The target is a bacterial response regulator, or possibly one domain of it.

Target sequence: MKNVFFIHWEPEECEQFAAQISKWGYNVISESGQQAEACRRVNEMQPDCVVISLRKYVSGGREVGRFIGTNRATKDIPIIYMDGPRDTRRDRIAEILPDALFSAIQDLEATLGEVLGGKS

Starting binder sequence: SNDEMLLAILRTLRKAVRATREALERIQNQYDAIPDKQSPEGKAKSKEFYDTPAILFSLQKMIAETEAARRAQ

Predicted complex (target, then binder):
């Protein structure tokens, strides 16, 4: 079973999204409070993938992804940014994290399947 | 003017962000160079490495709030 670390800055919505992702067959760990704690927990847990919601506080999610993607201990963990403005994907994120993916919530199940090896 | 003050605040915060990112890069290199991460030196540097992003994140939040204040006037 693959581990997905999910980040979204509104606690009730974060819990709802995490439950949805869990129904797709993933073990989901989530953070909705502190950017620095998300960074520490990703390092400690070494998930198979990190999903960062850009539905709220886009710059906060972007900077967490930058830390994870440039930290030697976690830079090889796939990052998916979920939703958010299109311009964040094109300018800074693409330059700094060329392997990061972007997915709308309605496409996330398919994106996770591709990233985590759609093999059985 | 109020807008002029907000712009000065943004300039200061953006400089601090750049400085903090440079510090974070140096701290990461120092941490990676420590052979025993569980030594007192390794543990202290690890704490510094994971504490520094909190500073960066706080500065980024202040930038976002200041930008929002400029848009509201």
């Amino acid at each position: 079973m693959k581990n997905v670390f999910f980040i979204h800055w509104e606690p009730e919505e974060c819990e709802q999204f995490a439950a949805q992702i869990s129904k797709w067959g993933y073990n989901v760990i989530s953070e909705s409070g502190q950017q620095a704690e998300a960074c520490r927990r990703v390092n400690e847990m070494q998930p198979d993938c990190v999903v960062i919601s850009l539905r709220k506080y886009v710059s906060g999610g972007r900077e967490v992804g930058r830390f994870i993607g440039t930290n030697r201990a976690t830079k090889d963990i796939p990052i998916i940014y979920m939703d958010g403005p299109r311009d964040t994907r094109r300018d800074r994120i693409a330059e700094i994290l060329p392997d990061a993916l972007f997915s709308a919530i309605q496409d996330l199940e398919a994106t996770l399947g591709e990233v985590l090896g759609g093999k059985s | 003017s109020n807008d002029e003050m907000l712009l000065a605040i943004l300039r200061t915060l953006r400089k601090a962000v750049r400085a903090t990112r440079e510090a974070l890069e140096r701290i990461q290199n120092q941490y990676d160079a420590i052979p025993d991460k569980q030594s007192p030196e390794g543990k202290a540097k690890s704490k510094e490495f994971y504490d520094t992003p909190a500073i960066l994140f706080s500065l980024q939040k202040m930038i976002a709030e200041t930008e929002a204040a400029r848009r509201a006037q």

All structures and binding outcomes here are computed predictions, with no experimental measurements behind them.

The first design changes the binder's Met5 to Glu, at a position in helix 1 that makes no steady contact with the target. Predicted engagement is comparable to that of the starting design. The glutamate finds no partner either, which probably explains why it matters so little, and Met5 stays.

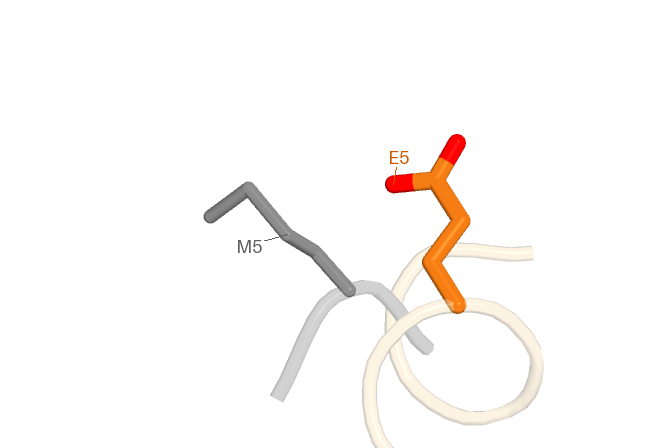
Met5 to Glu, with no target residue near enough to draw; close-ups show the old side chain in gray, the new one in orange and target residues in blue. These views use one predicted model apiece and draw its polar contacts as dashes; a bond that most other predictions lack is treated as absent in the text.

Next comes Arg21 to Tyr, also in helix 1. The arginine forms a salt bridge with the target's Glu63 and rests against its Arg66, despite their shared positive charge. Predicted affinity turns out lower. Tyrosine still lies against Arg66 but has no charge to offer Glu63, so the missing salt bridge is the likely cost.

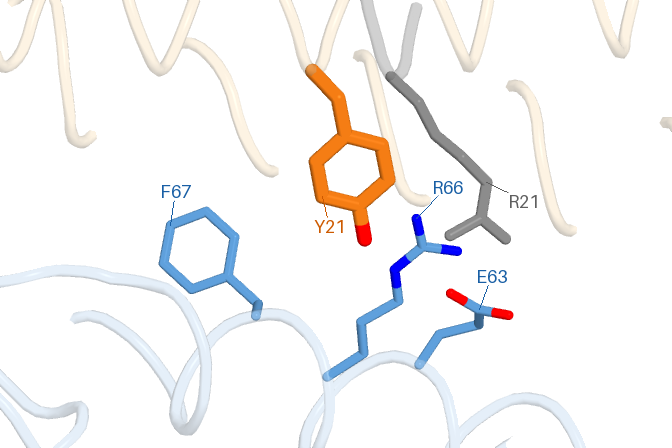
Arg21 to Tyr, beside the target's Glu63, Arg66 and Phe67.

Arg21 to Glu reverses the charge of the side chain that pairs with the target's Glu63. The prediction flags a possible affinity loss. Glutamate does form a salt bridge with the target's Arg66, but the Glu63 pairing goes, as does a bridge from the binder's Asp51 to the target's Arg40. Apparently the two charged partners are not interchangeable.

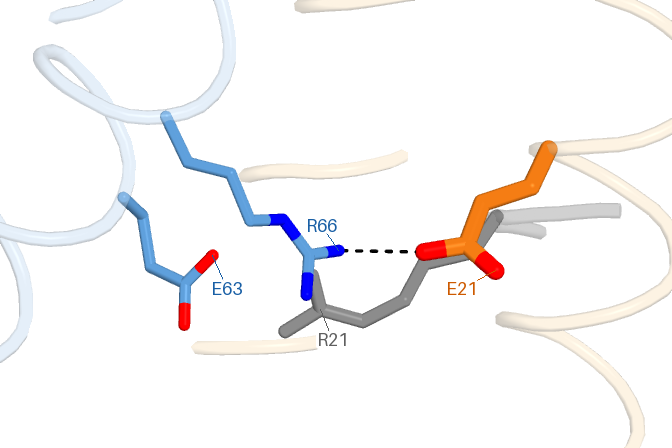
Arg21 to Glu, with the target's Glu63 and Arg66.

In helix 2, Tyr50 to Glu is combined with Leu56 to Tyr. Tyr50 lies against the target's Arg40, Asn43 and Phe67 and hydrogen bonds to Asn43 and Asn71, while Leu56 has no lasting contact. Modelled engagement falls far below the best design so far, and the binder can no longer be placed with confidence. Losing the well-connected ring is a plausible cause, though the two substitutions cannot be separated.

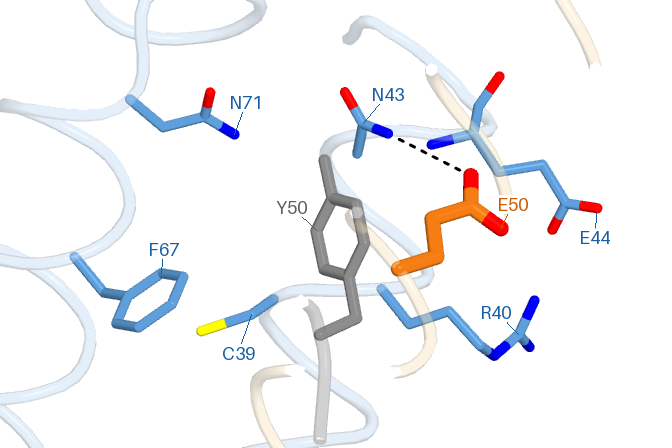
Tyr50 to Glu, among target residues including Arg40, Asn43, Phe67 and Asn71.

Another design pairs Arg21 to Leu with Asn29 to Asp, both in helix 1. Arg21 holds the bridge to the target's Glu63, and Asn29 has no steady partner at this stage. Predicted affinity comes out much lower. No reliable binding arrangement emerges, and either substitution could be responsible.

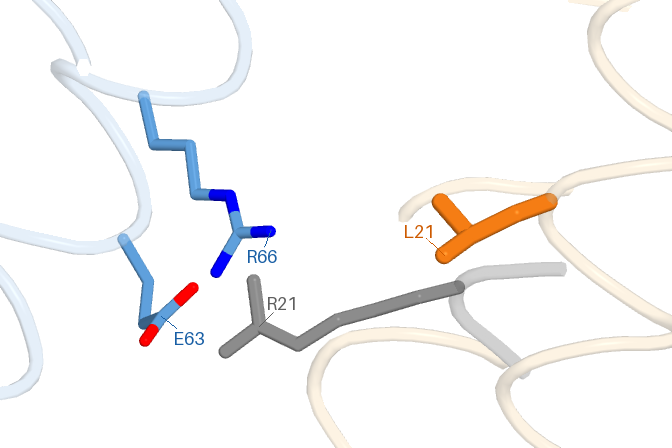
Arg21 to Leu, near the target's Glu63 and Arg66.

Arg21 to Leu is then tested alone, replacing the same bridging arginine. This points to a possible loss of predicted affinity, though a smaller one than for the pair. Leucine makes no consistent contact with the target, as might be expected of a hydrocarbon facing charged residues. The comparison suggests that Asp29 added to the previous drop.

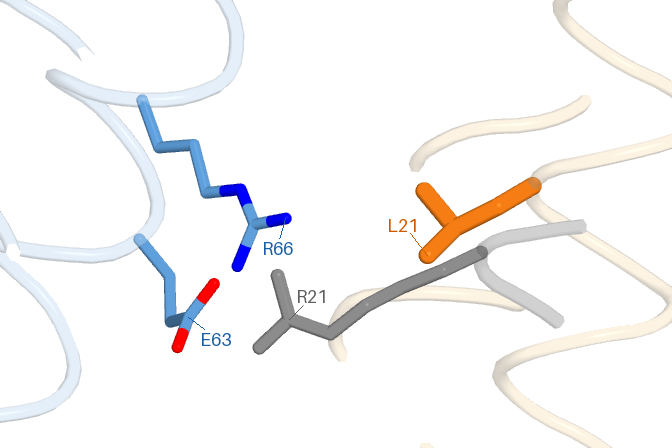
Arg21 to Leu as a single substitution, with the target's Glu63 and Arg66.

Thr12 to Ile in helix 1 arrives together with Gln60 to Leu in helix 2. Thr12 has no stable contact with the target, whereas Gln60 leans on its Glu63. Predicted engagement improves, and both substitutions are carried forward. Ile12 stays off the interface, and Leu60 still leans on Glu63. Elsewhere, the binder's Gln28 trades a hydrogen bond to the backbone of the target's Arg72 for one to Asn71, and its Tyr50 reaches the target's Cys39. Those shifts also appeared with Arg21 to Leu, so they hardly explain the gain. Better nonpolar packing or a steadier helix might, but neither substitution can claim the credit alone.

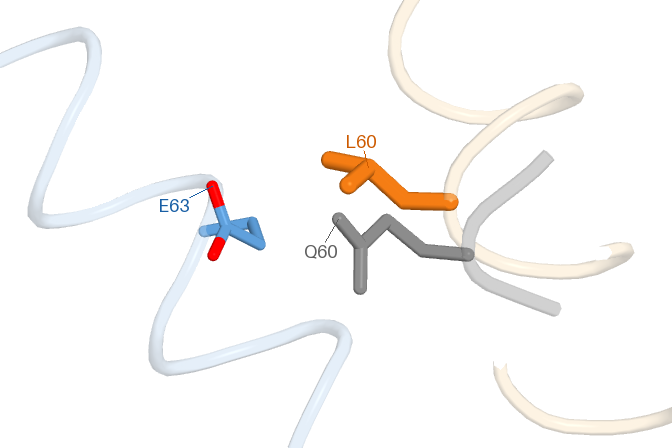
Gln60 to Leu, next to the target's Glu63.

On this new background, Tyr50 to Lys replaces the ring that contacts the target's Cys39, Arg40, Asn43, Phe67 and Asn71. Computed affinity turns out far lower, and the position of the binder becomes uncertain. With both a positive and a negative replacement now tried, the site seems to favor tyrosine's flat surface and hydroxyl over a flexible charged chain.

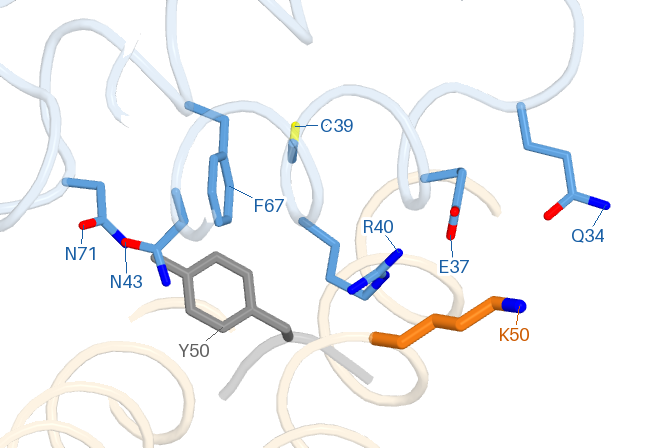
Tyr50 to Lys, among target residues including Cys39, Arg40, Asn43, Phe67 and Asn71.

Arg21 to Asp puts a short acidic side chain where arginine bridges to the target's Glu63. The model flags a potentially large affinity loss and settles on no convincing complex. Aspartate probably gives up the attraction to Glu63 and adds repulsion, with less reach than glutamate toward the target's Arg66.

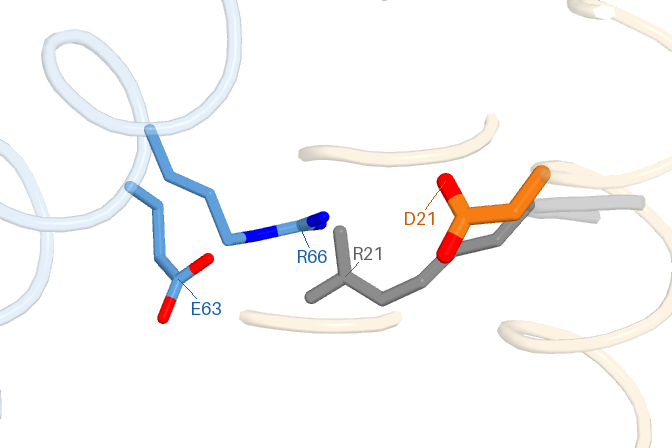
Arg21 to Asp, facing the target's Glu63 and Arg66.

Gln28 to Trp changes a helix 1 residue that hydrogen bonds to Asn71 and touches Arg72, both in a target loop. Predicted engagement is greatly reduced. Tryptophan lies against the loop's Arg72 and Ala73, but the hydrogen bond is gone, and Arg72 switches its salt bridge from the binder's Asp32 to Glu25. The bulky ring seems to disturb a polar network that suits glutamine.

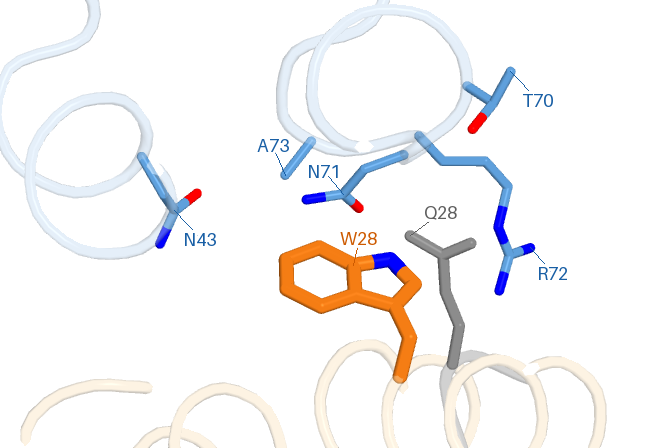
Gln28 to Trp, with the target's Asn43 and residues Thr70 through Ala73.

Next door is Asn29 to Glu. In the best design so far, this asparagine hydrogen bonds to the target's Arg72. Predicted affinity ends up lower. Although an acid looks like a natural partner for arginine, glutamate makes no steady contact, perhaps because its length and geometry do not fit.

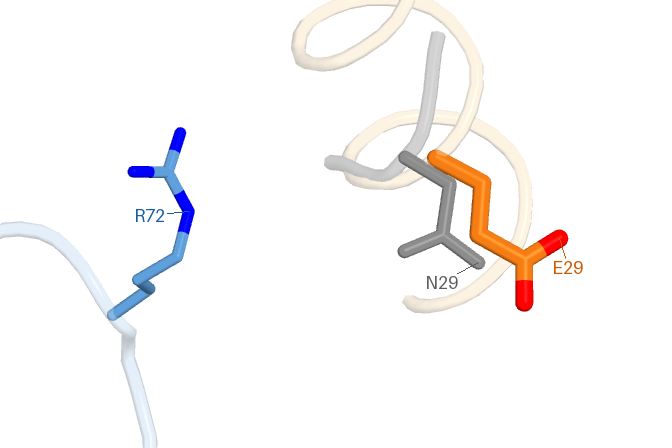
Asn29 to Glu, near the target's Arg72.

Arg21 to Asn and Glu67 to Arg alter one salt bridge on each helix: Arg21 pairs with the target's Glu63, and the binder's Glu67 with the target's Arg89. The computed result signals a possible affinity loss. Neither new side chain holds on to the target, and the binder's Gln28 and Asn29 lose their hydrogen bonds to the loop. The broken charge pairs are likely causes, although their shares are unknown.

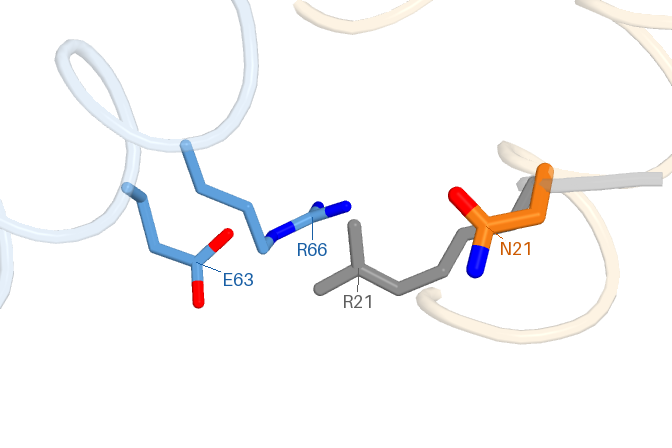
Arg21 to Asn, with the target's Glu63 and Arg66.

Ala54 to Val enlarges a helix 2 residue that only grazes the target's Ala36. Modelled engagement improves on the best design so far, and the valine is kept. It too only brushes Ala36, so the contacts do not explain the gain.

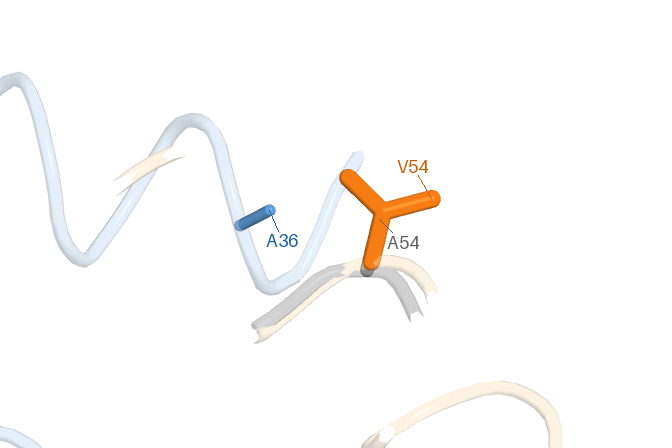
Ala54 to Val, beside the target's Ala36.

Phe49 to Leu replaces a helix 2 ring that sits against the target's Phe67 and Asn71. Predicted affinity turns out much lower. Leucine hardly reaches either residue, and the loop hydrogen bonds from the binder's Gln28 and Asn29 disappear. Being hydrophobic is apparently not enough here, and the size and shape of the ring seem to matter.

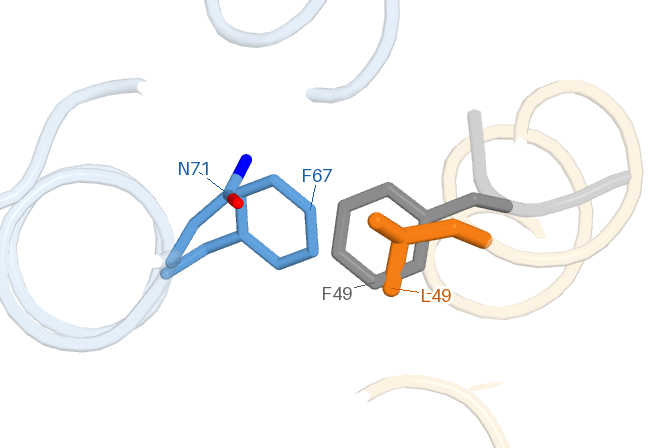
Phe49 to Leu, with the target's Phe67 and Asn71.

Phe57 to Leu makes the same exchange two turns along the binder's helix, where the ring nestles among the target's Gln35, Ala36, Cys39, Glu63 and Val64. The prediction warns of a possible steep loss of affinity and gives no dependable placement for the binder. The smaller leucine probably underfills a site that anchors the interface.

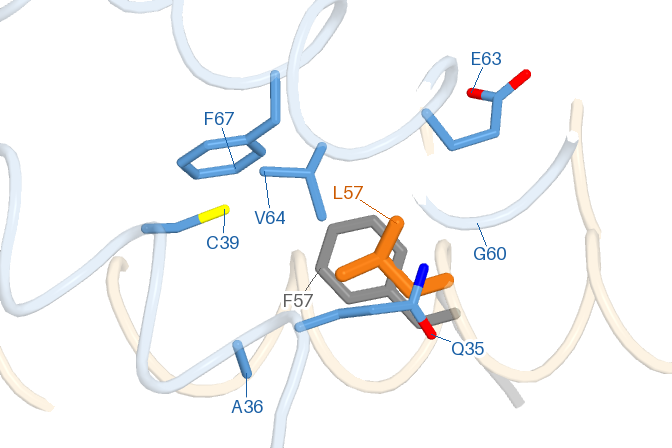
Phe57 to Leu, with the variant laid onto the earlier design's pose, among target residues including Gln35, Ala36, Cys39, Glu63 and Val64.

Asn29 to Glu returns, now in the binder carrying Val54, where the asparagine still hydrogen bonds to the target's Arg72. Predicted engagement is again reduced. Glutamate once more finds no lasting partner, which supports the idea that the shorter, neutral amide fits better.

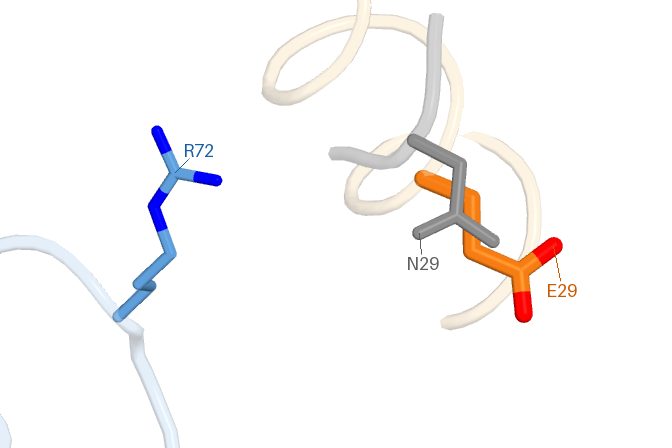
Asn29 to Glu in the Val54 binder, near the target's Arg72.

Leu24 to Met changes a helix 1 residue that rests on the target's Phe67. Computed affinity comes out far lower. Methionine keeps that contact, while the distant salt bridge between the binder's Glu67 and the target's Arg89 is lost. The local contacts do not account for so large a drop, though a more flexible side chain might support the helix pair less well.

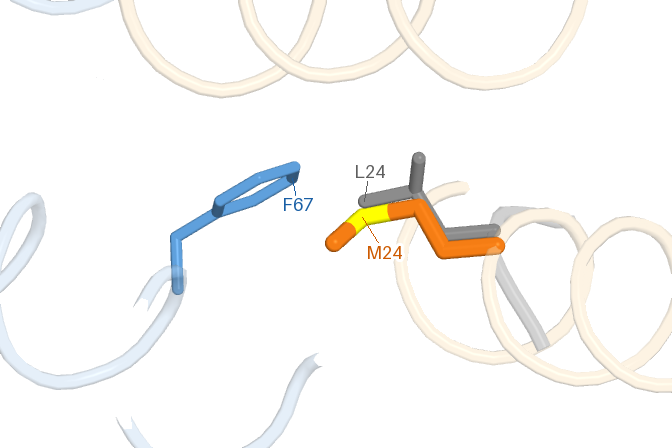
Leu24 to Met, against the target's Phe67.

Pro53 to Leu replaces a proline within helix 2 that touches the target's Phe67. The prediction flags a possible large affinity gain, and the substitution is kept. Leucine retains Phe67 and extends to the target's Ala36 and Cys39, plausibly filling a nonpolar patch more completely. It also restores a backbone NH, which may steady the helix. The gain comes even though the binder's Leu24 loses touch with Phe67 and its Arg71 moves near the target's like-charged Arg89.

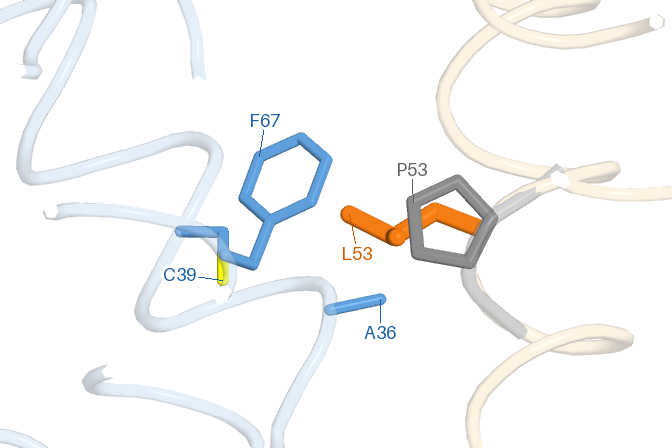
Pro53 to Leu, with the target's Ala36, Cys39 and Phe67.

That design is the best overall. It carries Thr12 to Ile, Pro53 to Leu, Ala54 to Val and Gln60 to Leu, and it is predicted to bind far better than the starting design, with a confidently modelled interface.

Final binder sequence: SNDEMLLAILRILRKAVRATREALERIQNQYDAIPDKQSPEGKAKSKEFYDTLVILFSLLKMIAETEAARRAQ

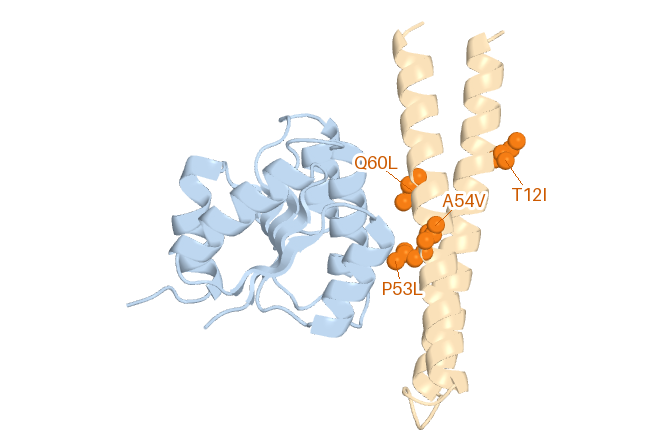
The final complex, with the target in pale blue, the binder in pale orange and side chains that differ from the start as orange spheres.

For this target, the predictions favor a well-filled nonpolar center supplied by the binder's helix 2. Phe57 sits among the target's Ala36, Cys39 and Val64, Leu53 spans Ala36, Cys39 and Phe67, and Phe49 adds a ring against Phe67. Tyr50 combines packing on the target's Arg40 with a hydrogen bond to Asn43. Val54 is also favored, as are Ile12 and Leu60 taken together, for less clear reasons.

Around that center, the predictions favor specific polar partners. The binder needs arginine at position 21 for the target's Glu63, and amides at positions 28 and 29 for Asn71 and Arg72. Its Asp32 and Glu67 pair with the target's Arg72 and Arg89, though neither was tested alone. The modelled results argue against shrinking Phe49 or Phe57 to leucine, putting a charge at position 50, replacing Arg21, or introducing methionine at 24, a bulky ring at 28 or an acid at 29.